# Shaping a Nanobody Interface on a Tail Fiber Assembly Protein

The nanobody studied here covers two main patches on a tail fiber assembly protein from Burkholderiaceae. One is a strand and its approach, lined with aromatic and aliphatic side chains, and the other is a more polar group of loops. All structures and binding effects are computed rather than measured.

Target sequence: MKTMTVYQTDHDGCYLYPVVANELALQPDSFNIPYGAVETEPPAAASGMVAQWSNGAWATVLDNRSTALYVASTGAQYPIGGSVEVGGASVSYNGLGPIPSWLTTTAPAAPAGQ

Starting nanobody: EVQLVESGGGLVQPGGSLRLSCAASGRTSSLIIMGWFRQAPGQEREFVALIFIVSGRTDYSDSAKGRFTISRDNAKNTVYLQMNSLKPEDTGVYFCAAGNRSSFDDAYWGQGTQVTVSS

Predicted structure:
């Protein structure tokens, strides 16, 4: 049975893990490729980066999906992907690319009176 | 080294629910990501759900989205998979995985827990 290696992504296109796809029993040279897996091997990503599949290609992007973030104006902990009002517009950040100015990595000082 | 122990599998009827647990022990302070995978007989292991430890960000496979919820106990290095509206297609061995990277390359794996959905 022939196999090929494919590369699973999450729904933002970020690389997750390699998968072995098996040849289909009745269709030679066709493979059972999972949804969201791509055949192109991702580039190596340096620390703090992740490979993202977008528009038919891999790129490495900044990866803040494991970073604790806080809303800059309020100090409230920011759940990645959540909506925040900034200047009357609703904005969000999925953890990929540069941290926008309305977020900070600096944990707020302990609340006054605590 | 990290050790992962899954529990909570079993036999359920279609439409039923199960809650899987994965307890991590050992050198857990460097873990960045944890997740669940499943493998049916004769199939390759497939992604189900993940959670980033610090931020709590989650992601799901298309087959899991809307039915399964991954969560984490902040006081313990334990993640859960709440599985609702189970279908026979969800049958398989469910593996917990944990990694020091934002992918599952070189991840630690548990031994798996069997989930069987059948009428």
């Amino acid at each position: 049975m022939k196999t090929m290696t494919v590369y699973q992504t999450d729904h933002d296109g970020c690389y997750l893990y390699p998968v072995v796809a098996n040849e289909l029993a009745l269709q030679p040279d066709s493979f059972n490729i999972p949804y969201g897996a791509v055949e192109t091997e991702p580039p190596a990503a340096a620390s703090g980066m992740v490979a993202q599949w977008s528009n038919g290609a891999w790129a490495t992007v900044l990866d803040n999906r494991s970073t604790a973030l806080y809303v800059a104006s309020t100090g409230a902990q920011y759940p990645i992907g959540g909506s925040v009002e900034v200047g009357g517009a609703s904005v969000s950040y999925n953890g990929l690319g540069p941290i926008p100015s309305w977020l900070t990595t600096t944990a707020p000082a302990a609340p006054a009176g605590q | 080294e990290v050790q992962l122990v899954e529990s909570g599998g079993g036999l359920v009827q279609p439409g039923g629910s199960l809650r899987l647990s994965c307890a991590a022990s050992g050198r857990t302070s460097s873990l960045i990501i944890m997740g669940w995978f499943r493998q049916a007989p004769g199939q390759e292991r497939e992604f189900v759900a993940l959670i980033f430890i610090v931020s709590g960000r989650t992601d799901y496979s298309d087959s899991a989205k809307g039915r399964f919820t991954i969560s984490r106990d902040n006081a313990k290095n334990t993640v859960y998979l709440q599985m609702n509206s189970l279908k026979p297609e969800d049958t398989g061995v469910y593996f917990c995985a944990a990694g020091n990277r934002s992918s599952f390359d070189d991840a630690y794996w548990g031994q798996g827990t069997q989930v069987t959905v059948s009428s």

Residues are numbered sequentially along each chain, without an antibody numbering scheme. At the outset, the binder's framework residues Phe37 and Phe47 rest on target Tyr17, its CDR3 loop lies along target Tyr15 and Leu16, and its CDR2 loop meets the target from Arg65 to Ala68. Each step makes one or more swaps in the parent, the best design so far.

## 1. Asp105Gly

Asp105 in CDR3 lies against target Tyr15 and hydrogen-bonds to it. Our model estimates that the swap leaves binding about the same, and the parent stays. Glycine only grazes target Tyr15, Leu16 and Pro18. Binder Arg101 gains a hydrogen bond to the backbone of target Ala45, while contacts with target His11, Tyr35 and Arg65 are lost, so the changes may cancel.

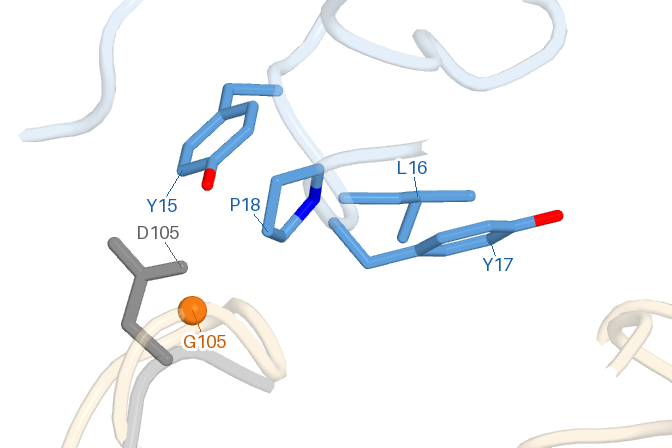
Asp105Gly beside target Tyr15, Leu16 and Pro18, with the old side chain gray, the new one orange and target residues blue. Throughout, dashed lines are the polar contacts of just the one model drawn; the text follows the consensus of the predictions, so the two can differ.

## 2. Phe52Lys/Arg57Tyr/Phe104Tyr

Phe52 rests on target Arg65 and Ser66, Arg57 forms a salt bridge with target Asp12, and Phe104 contacts target Leu16. Predicted binding after these swaps is greatly reduced. The variant has no reliable pose. Lysine near target Arg65 could be repelled, but its effect cannot be separated from the others.

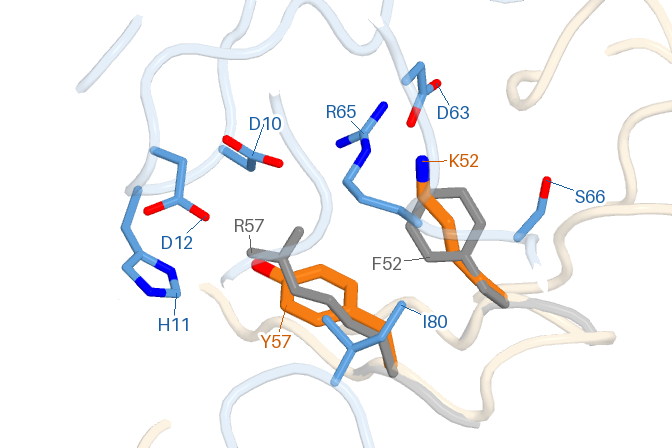
Arg57Tyr and Phe52Lys laid onto the parent's pose, near target Asp12, Arg65 and Ser66.

## 3. Ser55Arg

Ser55 in CDR2 hydrogen-bonds to the backbone of target Arg65 and touches target Ser66 and Ile80. Computed affinity falls far below that of the parent. The binder cannot be placed with confidence, plausibly because a long, charged side chain does not fit where a small hydroxyl meets the target backbone.

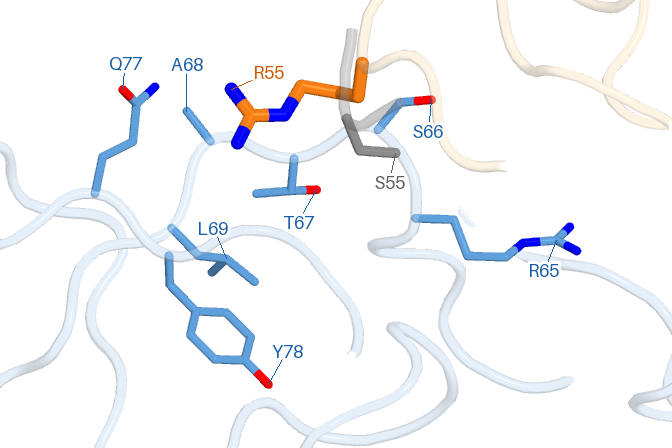
Ser55Arg with target Arg65, Ser66, Ala68 and Gln77.

## 4. Val54Gly

Val54 in CDR2 leans on target Ala68. With this swap, the binder ends up binding better in the prediction, and the variant becomes the parent. Gly54 only brushes target Ser66 and Ala68, and contacts with target His11 and Tyr35 are lost elsewhere. The contacts do not explain the gain, though glycine may let CDR2 settle with less strain.

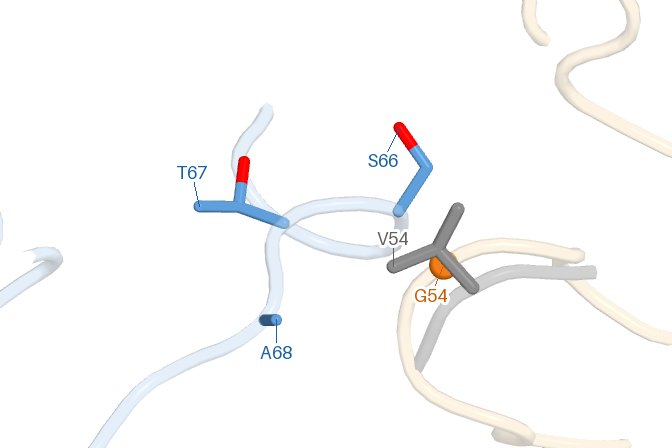
Val54Gly beside target Ser66, Thr67 and Ala68.

## 5. Phe104Leu

Phe104 in CDR3 shares a backbone-to-backbone hydrogen bond with target Leu16. The model estimates that leucine diminishes binding, so phenylalanine stays. Leu104 loses the bond and scarcely reaches target Leu16. Since leucine has the same backbone groups, the ring probably helps hold them in position.

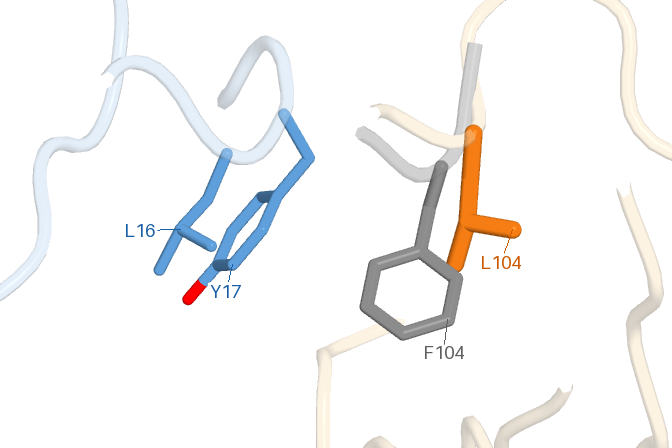
Phe104Leu beside target Leu16 and Tyr17.

## 6. Asp105Gly

This swap recurs in a parent carrying Gly54, where Asp105 still touches and hydrogen-bonds to target Tyr15. Predicted binding is greatly improved, and Gly105 is carried forward. Glycine itself makes little contact, but binder Arg101 bonds to the backbone of target Ala45, Phe104 settles on target Leu16, and Arg57 no longer holds its charge close to target Arg65.

Removing the side chain may free CDR3 to seat its other residues. The contrast with step 1 shows that the value of a swap can depend on a residue in another loop.

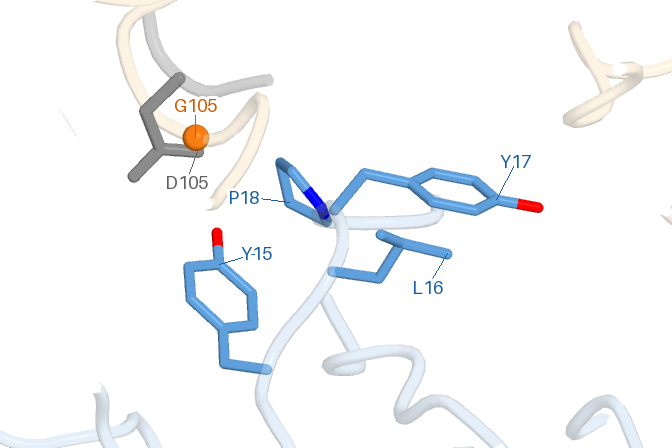
Asp105Gly with target Tyr15 through Pro18.

## 7. Ile32Ala/Phe52Ile/Ser55Gly

All three original residues engage target Ser66: Ile32 of CDR1 through a backbone hydrogen bond, Phe52 through packing, and Ser55 through both. Modelled affinity drops sharply from that of the parent. No dependable pose emerges, perhaps because several supports for one target loop change at once.

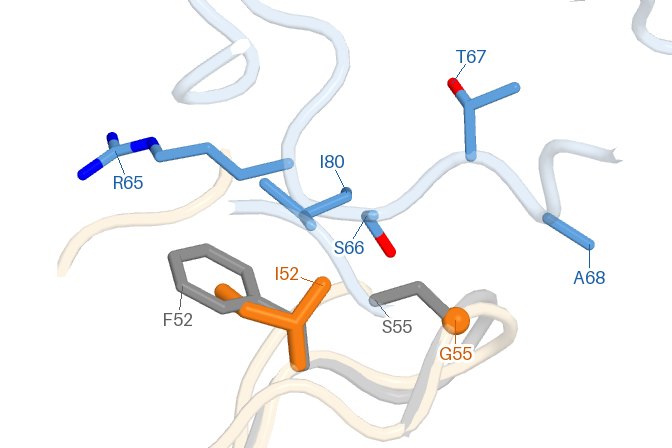
Ser55Gly and Phe52Ile laid onto the parent's pose, near target Arg65, Ser66 and Ile80.

## 8. Phe52Leu/Arg57Leu/Ser102Glu

Phe52 and Arg57 both lie against target Arg65, Arg57 also bonds to the backbone of target Asn94, and Ser102 in CDR3 hydrogen-bonds to target Asp63. With these swaps, the binder is expected to bind far worse. Its placement is uncertain. Glutamate would bring a negative charge toward target Asp63, although either CDR2 swap could matter as much.

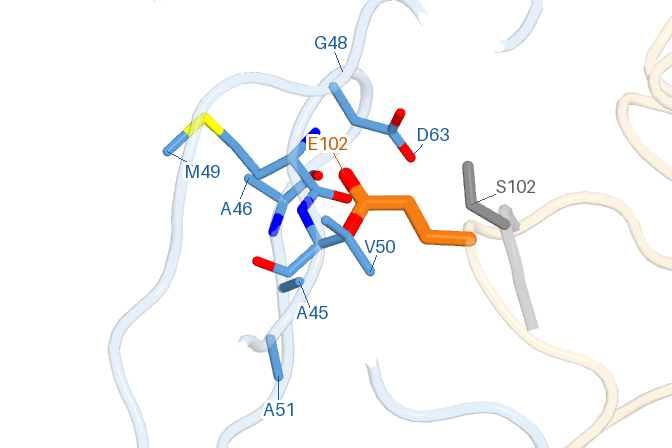
Ser102Glu laid onto the parent's pose, near target Ala45, Val50 and Asp63.

## 9. Leu50Asn/Arg57Lys/Ser103Gln

Leu50 in CDR2 hardly reaches target Leu16, Arg57 contacts target Arg65, Ile80 and Asn94, and Ser103 in CDR3 sits on target Tyr15 and Leu16. Our model estimates that the swaps boost binding, and all three pass into the parent.

Asn50 has no stable target contact, Lys57 keeps the packing on target Arg65 and Ile80 without the bond to Asn94, and Gln103 retains serine's partners. No new contact explains the gain, and no single swap can take the credit.

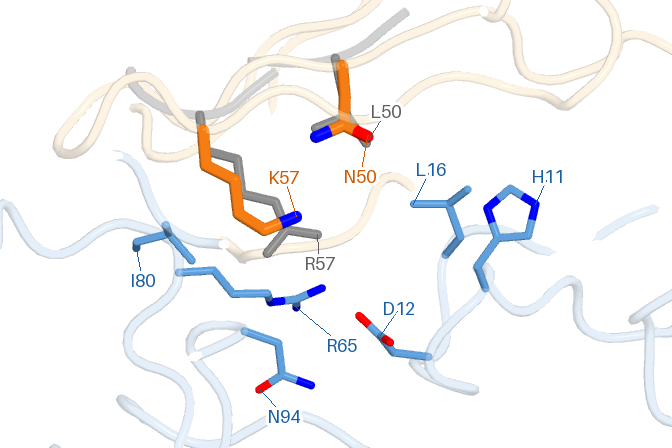
Arg57Lys and Leu50Asn with target Leu16, Arg65, Ile80 and Asn94.

## 10. Gly54Ile

Gly54 makes only glancing contact with target Ser66 and Ala68. Computed binding after the swap is much reduced. Ile54 presses on target Ala68, as valine once did, and binder Asp59 now lies near the like charge of target Asp10. The added packing apparently cannot repay the cost of crowding or stiffening CDR2.

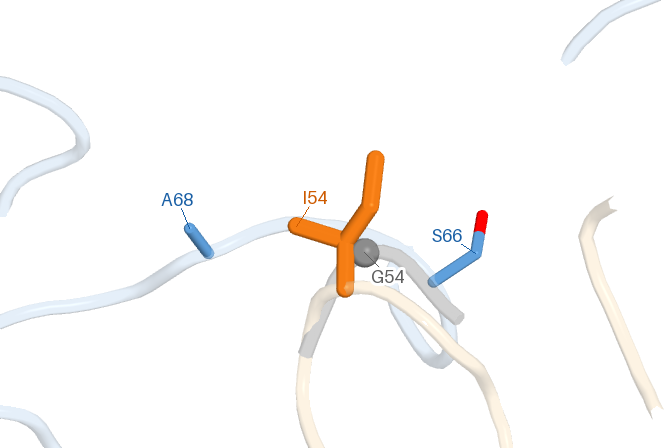
Gly54Ile beside target Ser66 and Ala68.

## 11. Gln103Tyr

Gln103 lies across target Tyr15 and Leu16. Predicted affinity stays at about the level of the parent, which is retained. Tyrosine covers the same pair, and binder Ser102 gains a hydrogen bond to target Arg65. The site seems to have room for a ring without rewarding it.

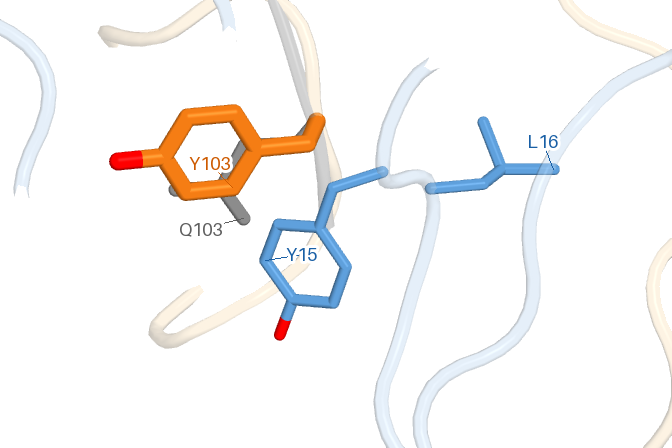
Gln103Tyr beside target Tyr15 and Leu16.

## 12. Lys57Gln/Gln103Val/Phe104Tyr

Lys57 rests on target Arg65 and Ile80, while Gln103 and Phe104 share target Leu16. With these swaps, the binder ends up with far worse modelled binding. Gln57 merely skims the target, and neither Val103 nor Tyr104 packs against target Leu16, although Tyr104 keeps the backbone bond. Looser packing on both patches is a likely cause.

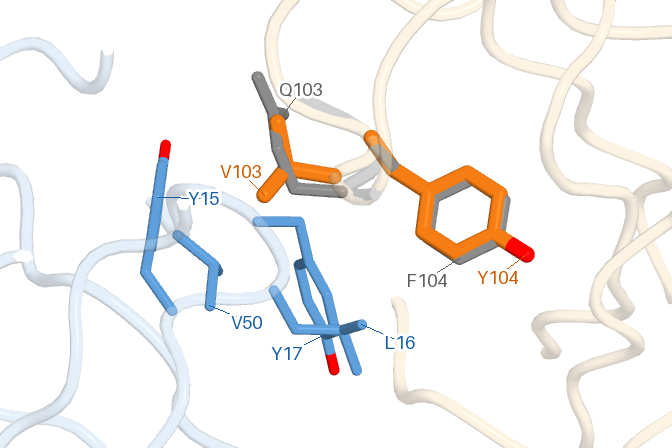
Phe104Tyr and Gln103Val with target Tyr15, Leu16 and Tyr17.

## 13. Gly105Leu

Gly105 lightly touches target Tyr15, Leu16 and Pro18. The model estimates that leucine greatly diminishes binding. Yet Leu105 packs against target Tyr15 and Pro18, and binder Lys57 gains a salt bridge to target Asp12. Binder Asp59 bonds to target His11 but also nears the like charge of target Asp10. These mostly favorable contacts explain the loss poorly, and CDR3 may need glycine's small size or flexibility.

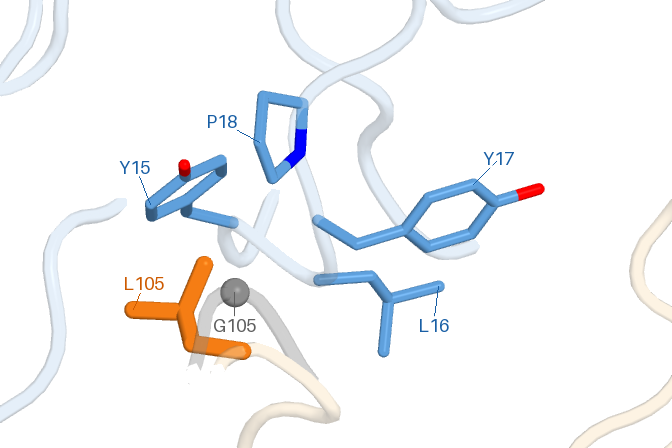
Gly105Leu beside target Tyr15, Leu16 and Pro18.

## 14. Phe52Leu/Ser55Ala/Gly105Ser

Phe52 and Ser55 engage target Arg65 and Ser66, while Gly105 grazes the patch around target Tyr15. Expected binding after the swaps is severely reduced. No trustworthy pose is found. Alanine lacks the hydroxyl that bonds to the target backbone, but losing the ring or the glycine could also contribute.

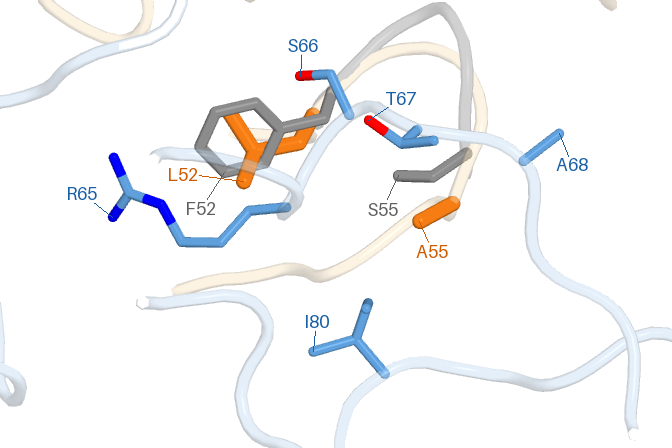
Ser55Ala and Phe52Leu with target Arg65, Ser66 and Ile80.

## 15. Phe104Met

Phe104 meets target Leu16 through both packing and a backbone hydrogen bond. Computed affinity is far lower than in the parent. Met104 keeps the bond, but both it and binder Gln103 lose their packing on target Leu16, and binder Asp59 approaches target Asp10. As in step 5, hydrophobicity alone seems a poor substitute for the flat, rigid ring.

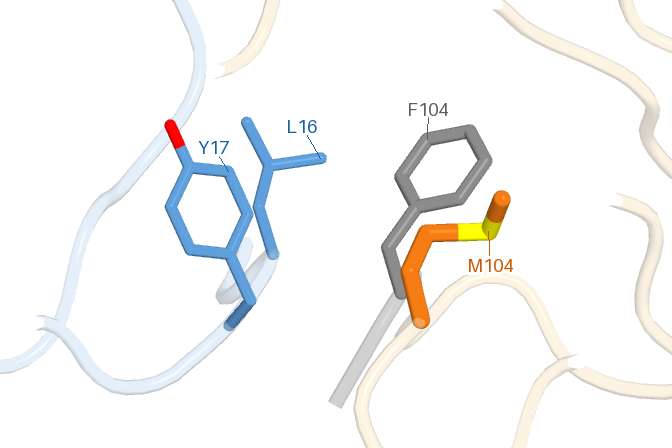
Phe104Met beside target Leu16 and Tyr17.

## 16. Gly54Leu

Gly54 sits just within reach of target Ser66 and Ala68. With leucine there, the binder is predicted to bind far worse. The pose is too uncertain to assign contacts, but the result agrees with those for valine and isoleucine in suggesting that this part of CDR2 tolerates bulk poorly.

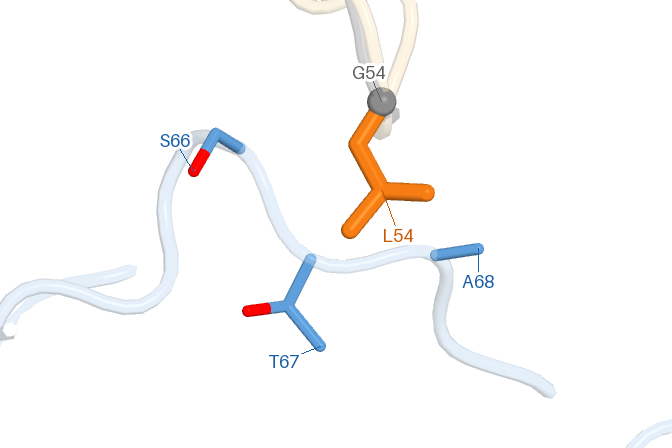
Gly54Leu laid onto the parent's pose, near target Ser66, Thr67 and Ala68.

## 17. Phe52Arg/Gly54Asn/Gly105Arg

Phe52 covers target Arg65 and Ser66, while Gly54 and Gly105 skim the target near Ala68 and Tyr15, respectively. Our model estimates that the swaps diminish binding greatly. It finds no convincing arrangement of the complex. Repulsion from target Arg65 and the loss of both glycines are plausible causes that cannot be told apart.

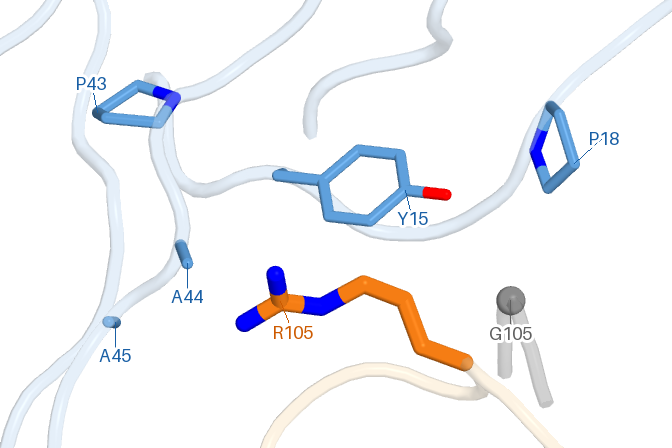
Gly105Arg laid onto the parent's pose, near target Tyr15, Pro18 and Ala45.

## The final design and what the target favors

The best design is the parent established in step 9. It carries Leu50Asn/Val54Gly/Arg57Lys/Ser103Gln/Asp105Gly and is predicted to bind far better than the starting nanobody, with a confidently modelled interface.

Final nanobody: EVQLVESGGGLVQPGGSLRLSCAASGRTSSLIIMGWFRQAPGQEREFVANIFIGSGKTDYSDSAKGRFTISRDNAKNTVYLQMNSLKPEDTGVYFCAAGNRSQFGDAYWGQGTQVTVSS

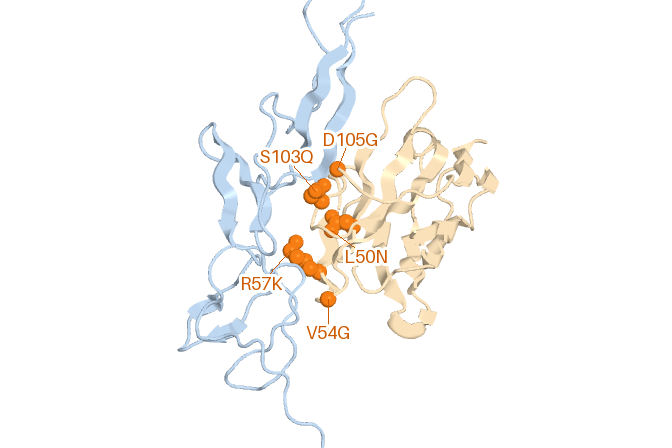
The final complex, with the target pale blue, the binder pale orange and side chains that differ from the start as orange spheres.

On the target strand, the predictions favor aromatic packing supported by backbone hydrogen bonds. Binder Phe104 holds target Leu16 and outperforms both leucine and methionine. Binder Phe37 and Phe47 cover target Tyr17, and Asp62 bonds to target His11 nearby, though these framework positions remain untested. Binder position 103 accepts glutamine or tyrosine over target Tyr15 and Leu16.

On the target loops, the favored binder has Phe52 against target Arg65 and Ser66, the small hydroxyl of Ser55 at the backbone of target Arg65, the long chain of Lys57 along target Arg65 and Ile80, and Ser102 bonded to target Asp63. Of these, only Ser55 is tested alone, so the case for the others is less direct.

Finally, the predictions favor glycine at binder positions 54 and 105, with Gly105 helping once Gly54 is present. They disfavor bulky side chains at either site, even ones that add contacts, as well as arginine at position 55 and every tested combination that replaces Phe52.